# Shaping a minibinder against a sigma-70 ECF-like protein

The target is an RNA polymerase sigma-70 ECF-like HTH domain-containing protein from Xanthomonadales.

Target sequence: MDPTLQSVDELMAALYPLARRMAARQLGAGSGADLQRTELVANAYIRIKQSDPTAALSQAHFLSLLARVLRQVVVDHWRQGERRQGAATPLVQTLSQLTGGSASLTSMLRLDELLDRLEQTDAMAAEVVSLRVFGGMTAEEIAEQLNVGTATVGRKWRMGSAWLRQALR

Starting binder, 82 residues: MSEEEKKEEEKKKKEFLEFRTKAIILKWEAKINIGSDDDEIQEKIDKIFNEALKEQDKKLEKGENPSEELLKKMKELYKKLK

Predicted structure:
């Protein structure tokens, strides 16, 4: 029996402050974001429970799943806005030009598929990408959670991000 | 508060949330495309997008668009990261 494995309920209770910080790093500061952060974490928790309500997970694995589910919740909300045909504001247009990205629904759906493929090839690289991009964690925080050195996190990030960049082109 | 005022307030709230969601996704794309393993560079990406979101939140509460100077500043800061 591995004493580090916990239920989803135990992990969310123990890690709720960290989950809130992950959501805050994605939504940013501001009075309008506080309720959204709480709702984002709650939705992510519900999705994890629905997919496997009896799962026993390590803290690292739970955080990686949480980061990926946070992405899914944000993308689903964006998909709803795309259907309403909201006009892009000047700021959104500028951000798109700066990144060179389309932020299209197709690119986001491919990201999920590509992360699943990356996980089958190199699970740690997929975890590092999810924690860094969707969890907003630093290399030091990721190294601590995965119990590896920051050099290893750096290698996995460089490989995983390069792989995604090439495949999303 | 009239029904028309309630509907207008809900519309503004939904537009506000939609804008933040799109900006977050663009930030994710920027982190992957730049791909730096330097935490300072990744943090600078966060700062650019979060500062723009903060300024846009203030303008949206007033029903305003962001200033051209803010947009120009964001373009200049982002170019330094590439």

Nothing here is measured: every structure and every effect on binding is a computed prediction.

## The first helix and the loop beyond it

Is predicted binding worse or better with asparagine in place of the binder's Phe16, glutamine in place of Glu29 and leucine in place of Ser36? Worse, so the starting design remains the baseline. Gln29 still meets the target's Met108 but loses the packing and backbone hydrogen bond to target Ala103. Position 16 has no lasting contact either way. Leu36 keeps its backbone bond to target Trp157, while neighboring Gly35 loses its own. No single mutation can be blamed.

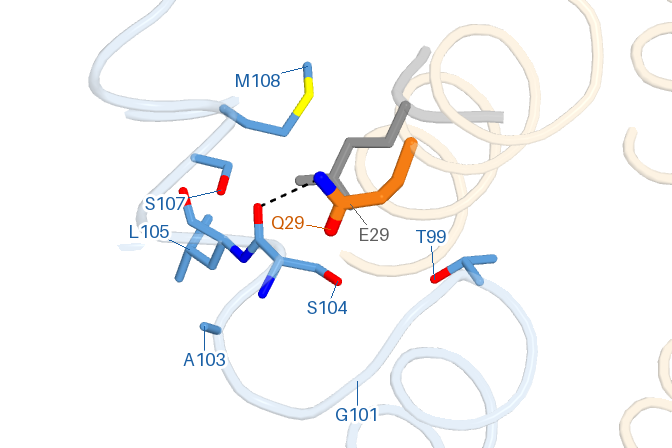
Glutamine (orange) in place of Glu29 (gray), with target residues in blue, including Ala103, Ser104 and Met108. Here and below, any dashes link polar atoms that lie close in one sampled model; a bond that most other predictions lack is treated as absent in the text.

Does a candidate with tyrosine in place of Trp28 and glutamine in place of Asp39 gain or lose affinity? It loses predicted affinity heavily, and no reliable bound arrangement emerges. In the baseline, Trp28 lies against the target's Gln26, Arg71, Val74, Val133 and Phe134, while Asp39 forms a salt bridge with target Arg132. The smaller ring, the missing charge or both could be responsible.

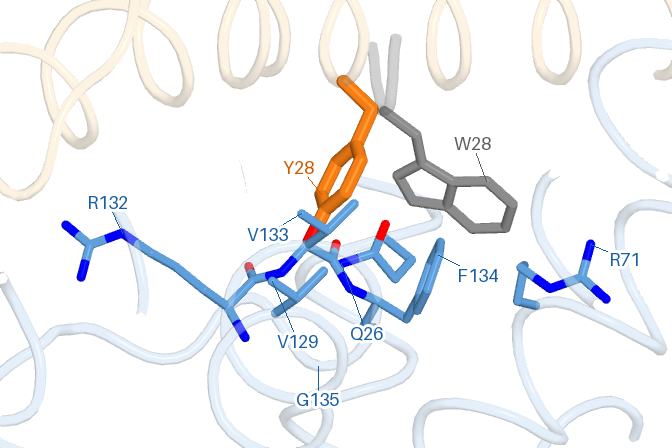
Tyrosine in place of Trp28, overlaid on the baseline pose near target Gln26, Arg71, Val133 and Phe134.

Do aspartate in place of Leu17 and glutamate in place of Ile34 loosen the binder's hold? No, the modelled hold becomes firmer, and this candidate becomes the baseline. Asp17 rests on the target's His77 as leucine did, and position 34 still only grazes target Arg165. Acidic groups may suit these neighbors, but the contacts do not clearly explain the gain.

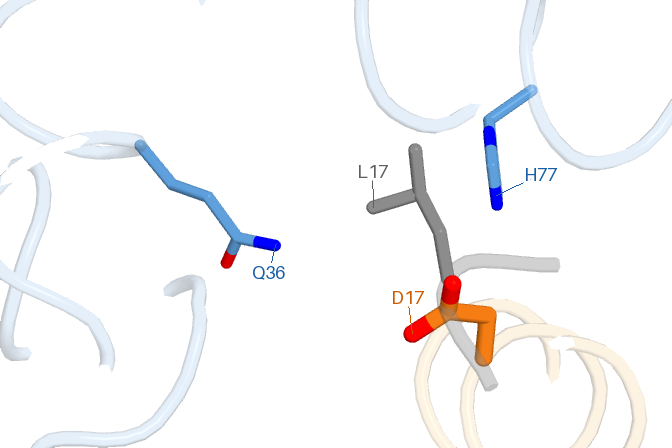
Aspartate in place of Leu17, with target Gln36 and His77.

Do glycine in place of Arg20, alanine in place of Asn33 and glutamate in place of Asp39 compromise binding? Yes, predicted binding suffers. Glycine gives up arginine's packing and hydrogen bond with the target's Leu27, and may also destabilize the helix. Glu39 preserves the salt bridge to target Arg132 but no longer packs against Ala139, while position 33 stays marginal.

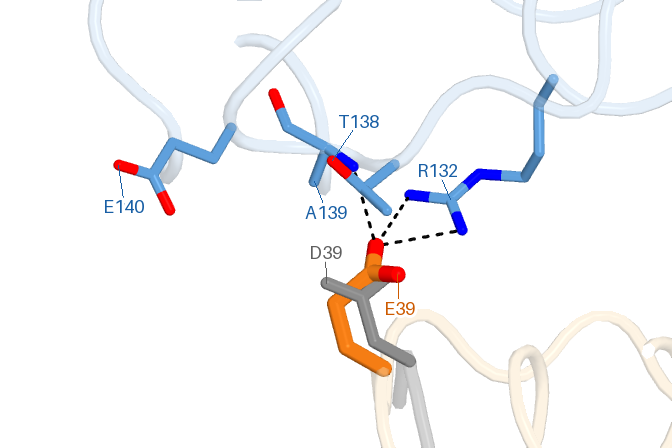
Glutamate in place of Asp39, with target Arg132, Thr138 and Ala139.

## The center of the interface and its rim

What would you anticipate from proline in place of Lys27, aspartate in place of Trp28 and methionine in place of Gln42? A steep decline in predicted binding, with no dependable placement of the binder. Previously, Lys27 bonded to the backbone of target Arg25, and Gln42 leaned on target Arg132. Proline probably disrupts the helix, and aspartate brings charge to tryptophan's largely nonpolar site.

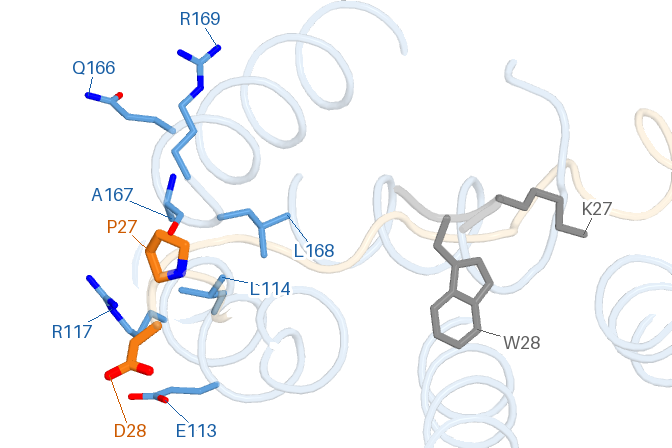
Aspartate in place of Trp28 and proline in place of Lys27, overlaid on the baseline pose, with target Glu113, Leu114, Arg117 and Leu168.

Does a candidate with isoleucine in place of Ala23 and tyrosine in place of Gly35 bind more tightly than the baseline? No, it is predicted to bind less tightly. Gly35's backbone bond to the target's Trp157 disappears, and tyrosine merely brushes target Arg165. Position 23 loses its faint contact with target Leu95. The loop may need a shape that glycine adopts more easily.

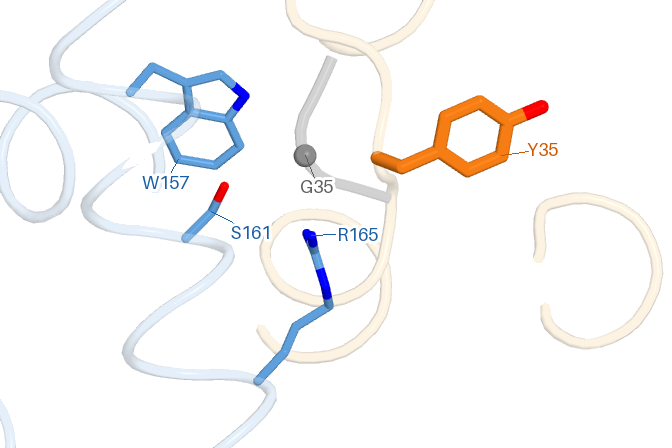
Tyrosine in place of Gly35, with target Trp157, Ser161 and Arg165.

Is binding worse or better with just aspartate in place of Trp28 and methionine in place of Gln42? Far worse in the prediction, again without a trustworthy complex, so the collapse does not require proline. Removing the large ring from the target's Val74, Met108, Val133 and Phe134 is the likelier cause, although Met42 is not cleared.

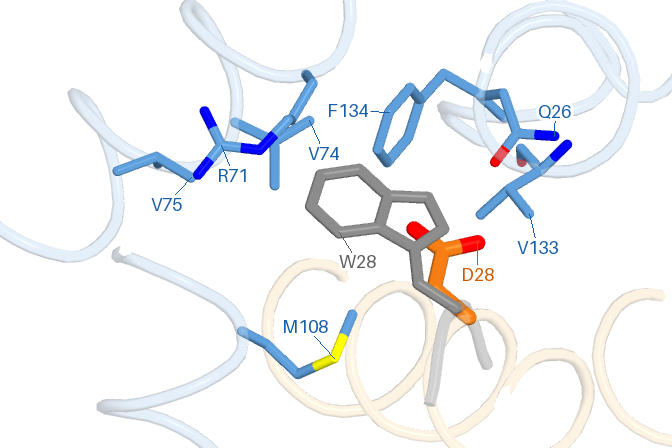
Aspartate in place of Trp28, overlaid on the baseline pose near target Val74, Met108, Val133 and Phe134.

Is affinity gained or lost with phenylalanine in place of Trp28 and asparagine in place of Glu29? Much of the computed affinity is lost, and the binder's position becomes uncertain. Phenylalanine cannot reproduce tryptophan's hydrogen bond to target Gln26. The shorter asparagine may also fall short of target Ser104 and Met108, which Glu29 reaches in the baseline.

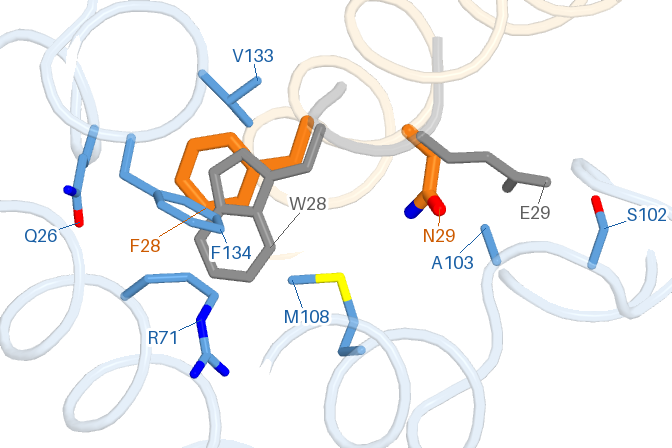
Phenylalanine in place of Trp28 and asparagine in place of Glu29, with target Gln26, Met108 and Phe134.

## The third helix

Do lysine in place of Glu68 and tyrosine in place of Lys75 reduce the hold on the target? No, the predicted hold is firmer, and both mutations join the baseline. Where Lys75 met the target's Leu98, tyrosine covers Thr99 too, plausibly because a ring offers a broader packing surface. Lys68 only skims target Thr94, though its reversed charge could also contribute.

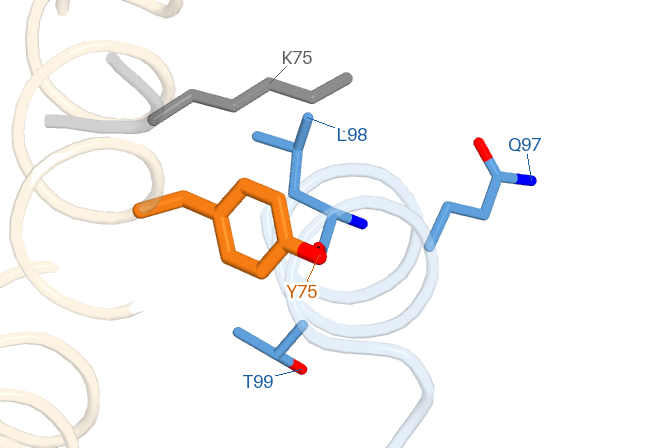
Tyrosine in place of Lys75, with target Gln97, Leu98 and Thr99.

Is binding compromised by aspartate in place of Asn33 and lysine in place of Tyr75? Yes, severely, according to the prediction, which offers no convincing complex. The ring that covered target Leu98 and Thr99 is gone, yet earlier baselines dock with Lys75. That casts suspicion on Asp33, although Asn33's glancing contact with target Arg165 does not explain why.

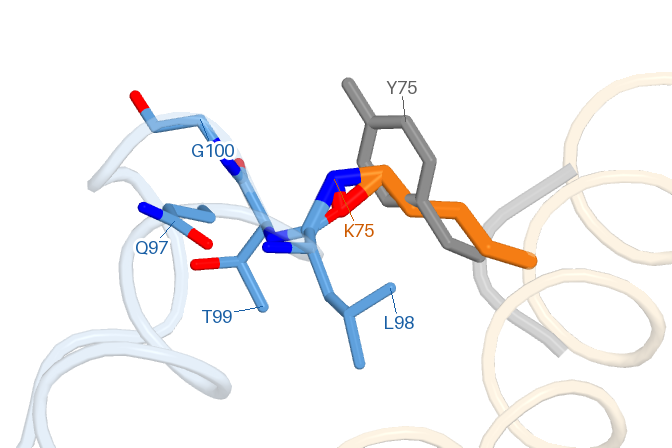
Lysine in place of Tyr75, with target Gln97 through Gly100.

## Around the target's Val133 and Phe134

What would you expect from isoleucine in place of Glu18 and glutamate in place of Trp28? A sharp fall in computed binding, with the docking left unresolved. Isoleucine's side chain cannot make Glu18's hydrogen bond to target Thr89. Glutamate at position 28, like aspartate, is probably a poor partner for the target's greasy Val133 and Phe134.

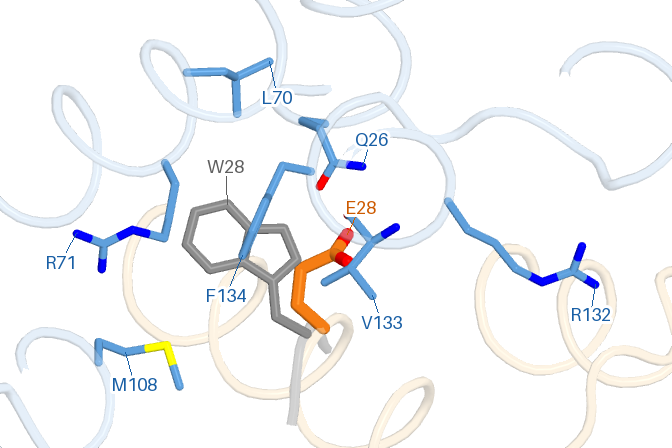
Glutamate in place of Trp28, overlaid on the baseline pose near target Gln26, Arg71, Val133 and Phe134.

Does the binder grip more tightly with methionine in place of Ile24 and phenylalanine in place of Trp28? No, its predicted grip is far weaker. Met24 keeps isoleucine's target partners, Gln26, Leu27 and Val74. Phe28, however, loses the hydrogen bonds to target Gln26 and Val133 and the packing against Arg71 and Val74. With these neighbors, the smaller ring seems to underfill the site.

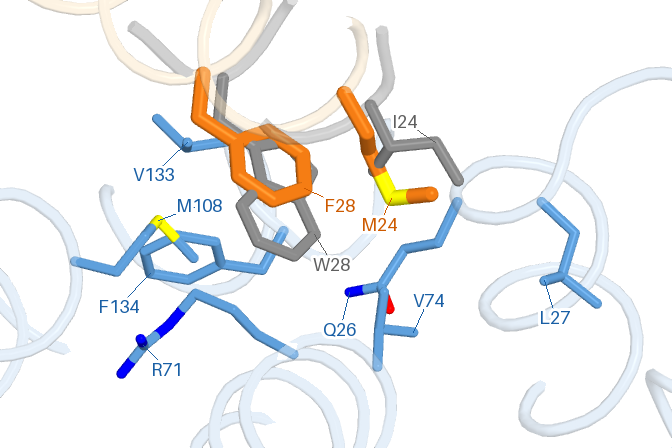
Phenylalanine in place of Trp28 and methionine in place of Ile24, with target Gln26, Leu27, Val74 and Phe134.

Is binding worse or better with phenylalanine in place of Trp28, tryptophan in place of Glu29 and phenylalanine in place of Gln42? It is predicted to be better, and all three enter the baseline. Phe28 still lacks tryptophan's hydrogen bonds, but here reaches target Arg71. Where Glu29 touched only target Met108, Trp29 also packs against Leu105 and hydrogen-bonds to Ser104. Phe42 keeps the contact with target Arg132 and adds Trp157. The added rings may compensate for the smaller one, though their separate contributions are unknown.

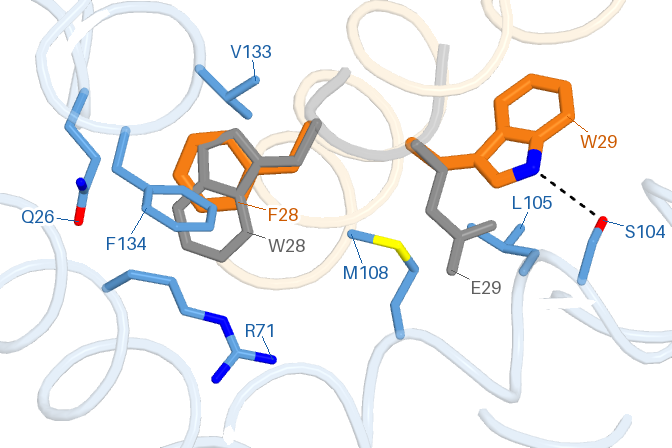
Phenylalanine in place of Trp28 and tryptophan in place of Glu29, with target Arg71, Ser104, Leu105 and Met108.

Does the binder gain or lose affinity with methionine in place of Ile25, lysine in place of Glu34 and methionine in place of Asp39? It is predicted to lose a great deal. Met39 touches the target's Arg132 but forfeits the salt bridge, along with the bond to target Ala139's backbone. Lys34 loses a slight contact with target Arg165, while Met25 keeps its partners and adds target Val74. Removing negative charge near these arginines is a plausible cause.

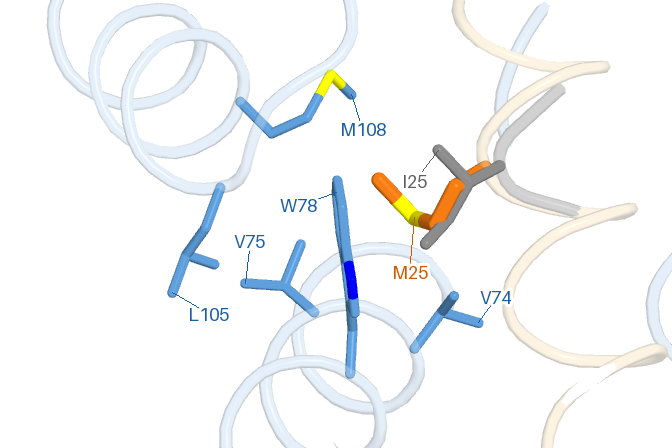
Methionine in place of Ile25, with target Val74, Trp78 and Met108.

Do leucine in place of Phe28 and arginine in place of Lys68 weaken the hold? Yes, the modelled hold is greatly reduced. Leucine retains the target's Val133 and Phe134 but misses Gln26 and Arg71, suggesting it is too small to span the site. Arg68's new hydrogen bond to target Thr94 does not rescue the candidate.

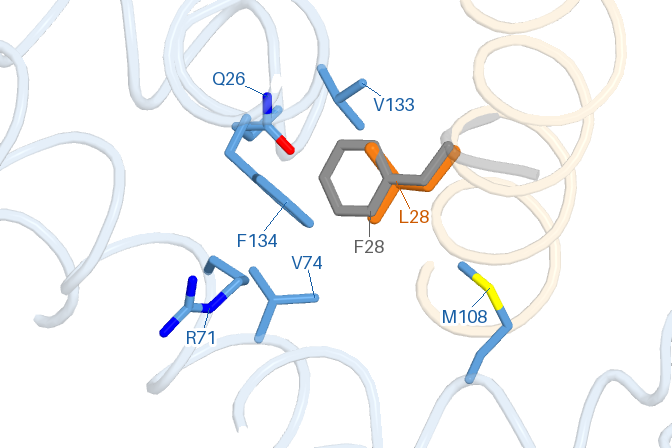
Leucine in place of Phe28, with target Gln26, Arg71, Val133 and Phe134.

Do tyrosine in place of Phe28, proline in place of Ile32 and phenylalanine in place of Leu53 compromise binding? Yes, predicted binding drops drastically, and the binder cannot be placed with confidence. In the baseline, Ile32 nestles among the target's Met108, Leu111, Val133 and Leu164, and proline probably disturbs both that packing and the helix. Extra bulk at position 28, or at 53 against target Gly28, could also hurt.

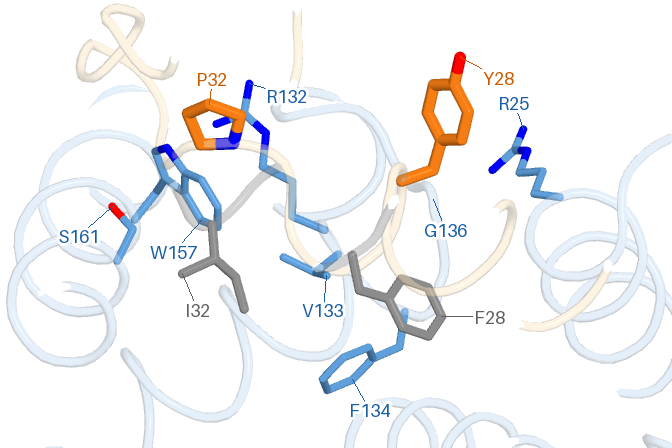
Tyrosine in place of Phe28 and proline in place of Ile32, overlaid on the baseline pose near target Val133, Phe134 and Trp157.

## The whole interface

The best design carries Asp17, Phe28, Trp29, Glu34, Phe42, Lys68 and Tyr75, and is predicted to bind far better than the start.

Final binder: MSEEEKKEEEKKKKEFDEFRTKAIILKFWAKINEGSDDDEIFEKIDKIFNEALKEQDKKLEKGENPSKELLKKMYELYKKLK

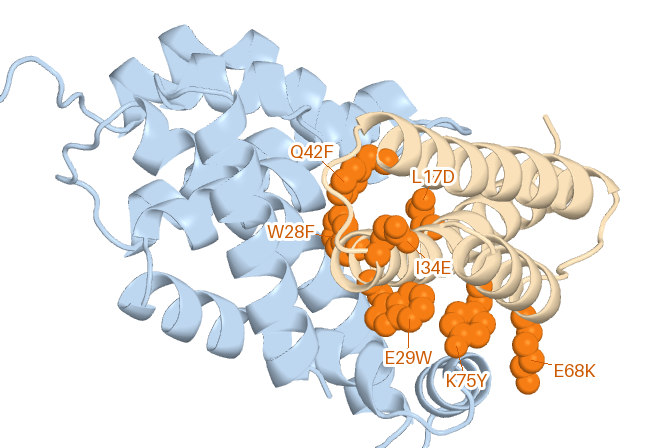
The final complex, with the target pale blue, the binder pale orange and the mutated side chains as orange spheres.

The predictions favor a nonpolar face on the binder's first helix, built from Ile24, Ile25, Ile32 and an aromatic ring at position 28. That ring can be tryptophan, or phenylalanine when accompanied by Trp29 and Phe42, which extend the packing to the target's Leu105 and Trp157.

Around this core, they favor Asp39 paired with target Arg132, Arg20 against target Leu27, glycine at loop position 35, and Tyr75 over target Leu98 and Thr99. Asp17, Glu34 and Lys68 belong to favored combinations, with less obvious roles.

They disfavor acidic or smaller aliphatic side chains at position 28, proline within the first helix, and loss of the negative charge at 39. Because these mutations always arrive in groups, each preference is an inference that may depend on the neighboring side chains.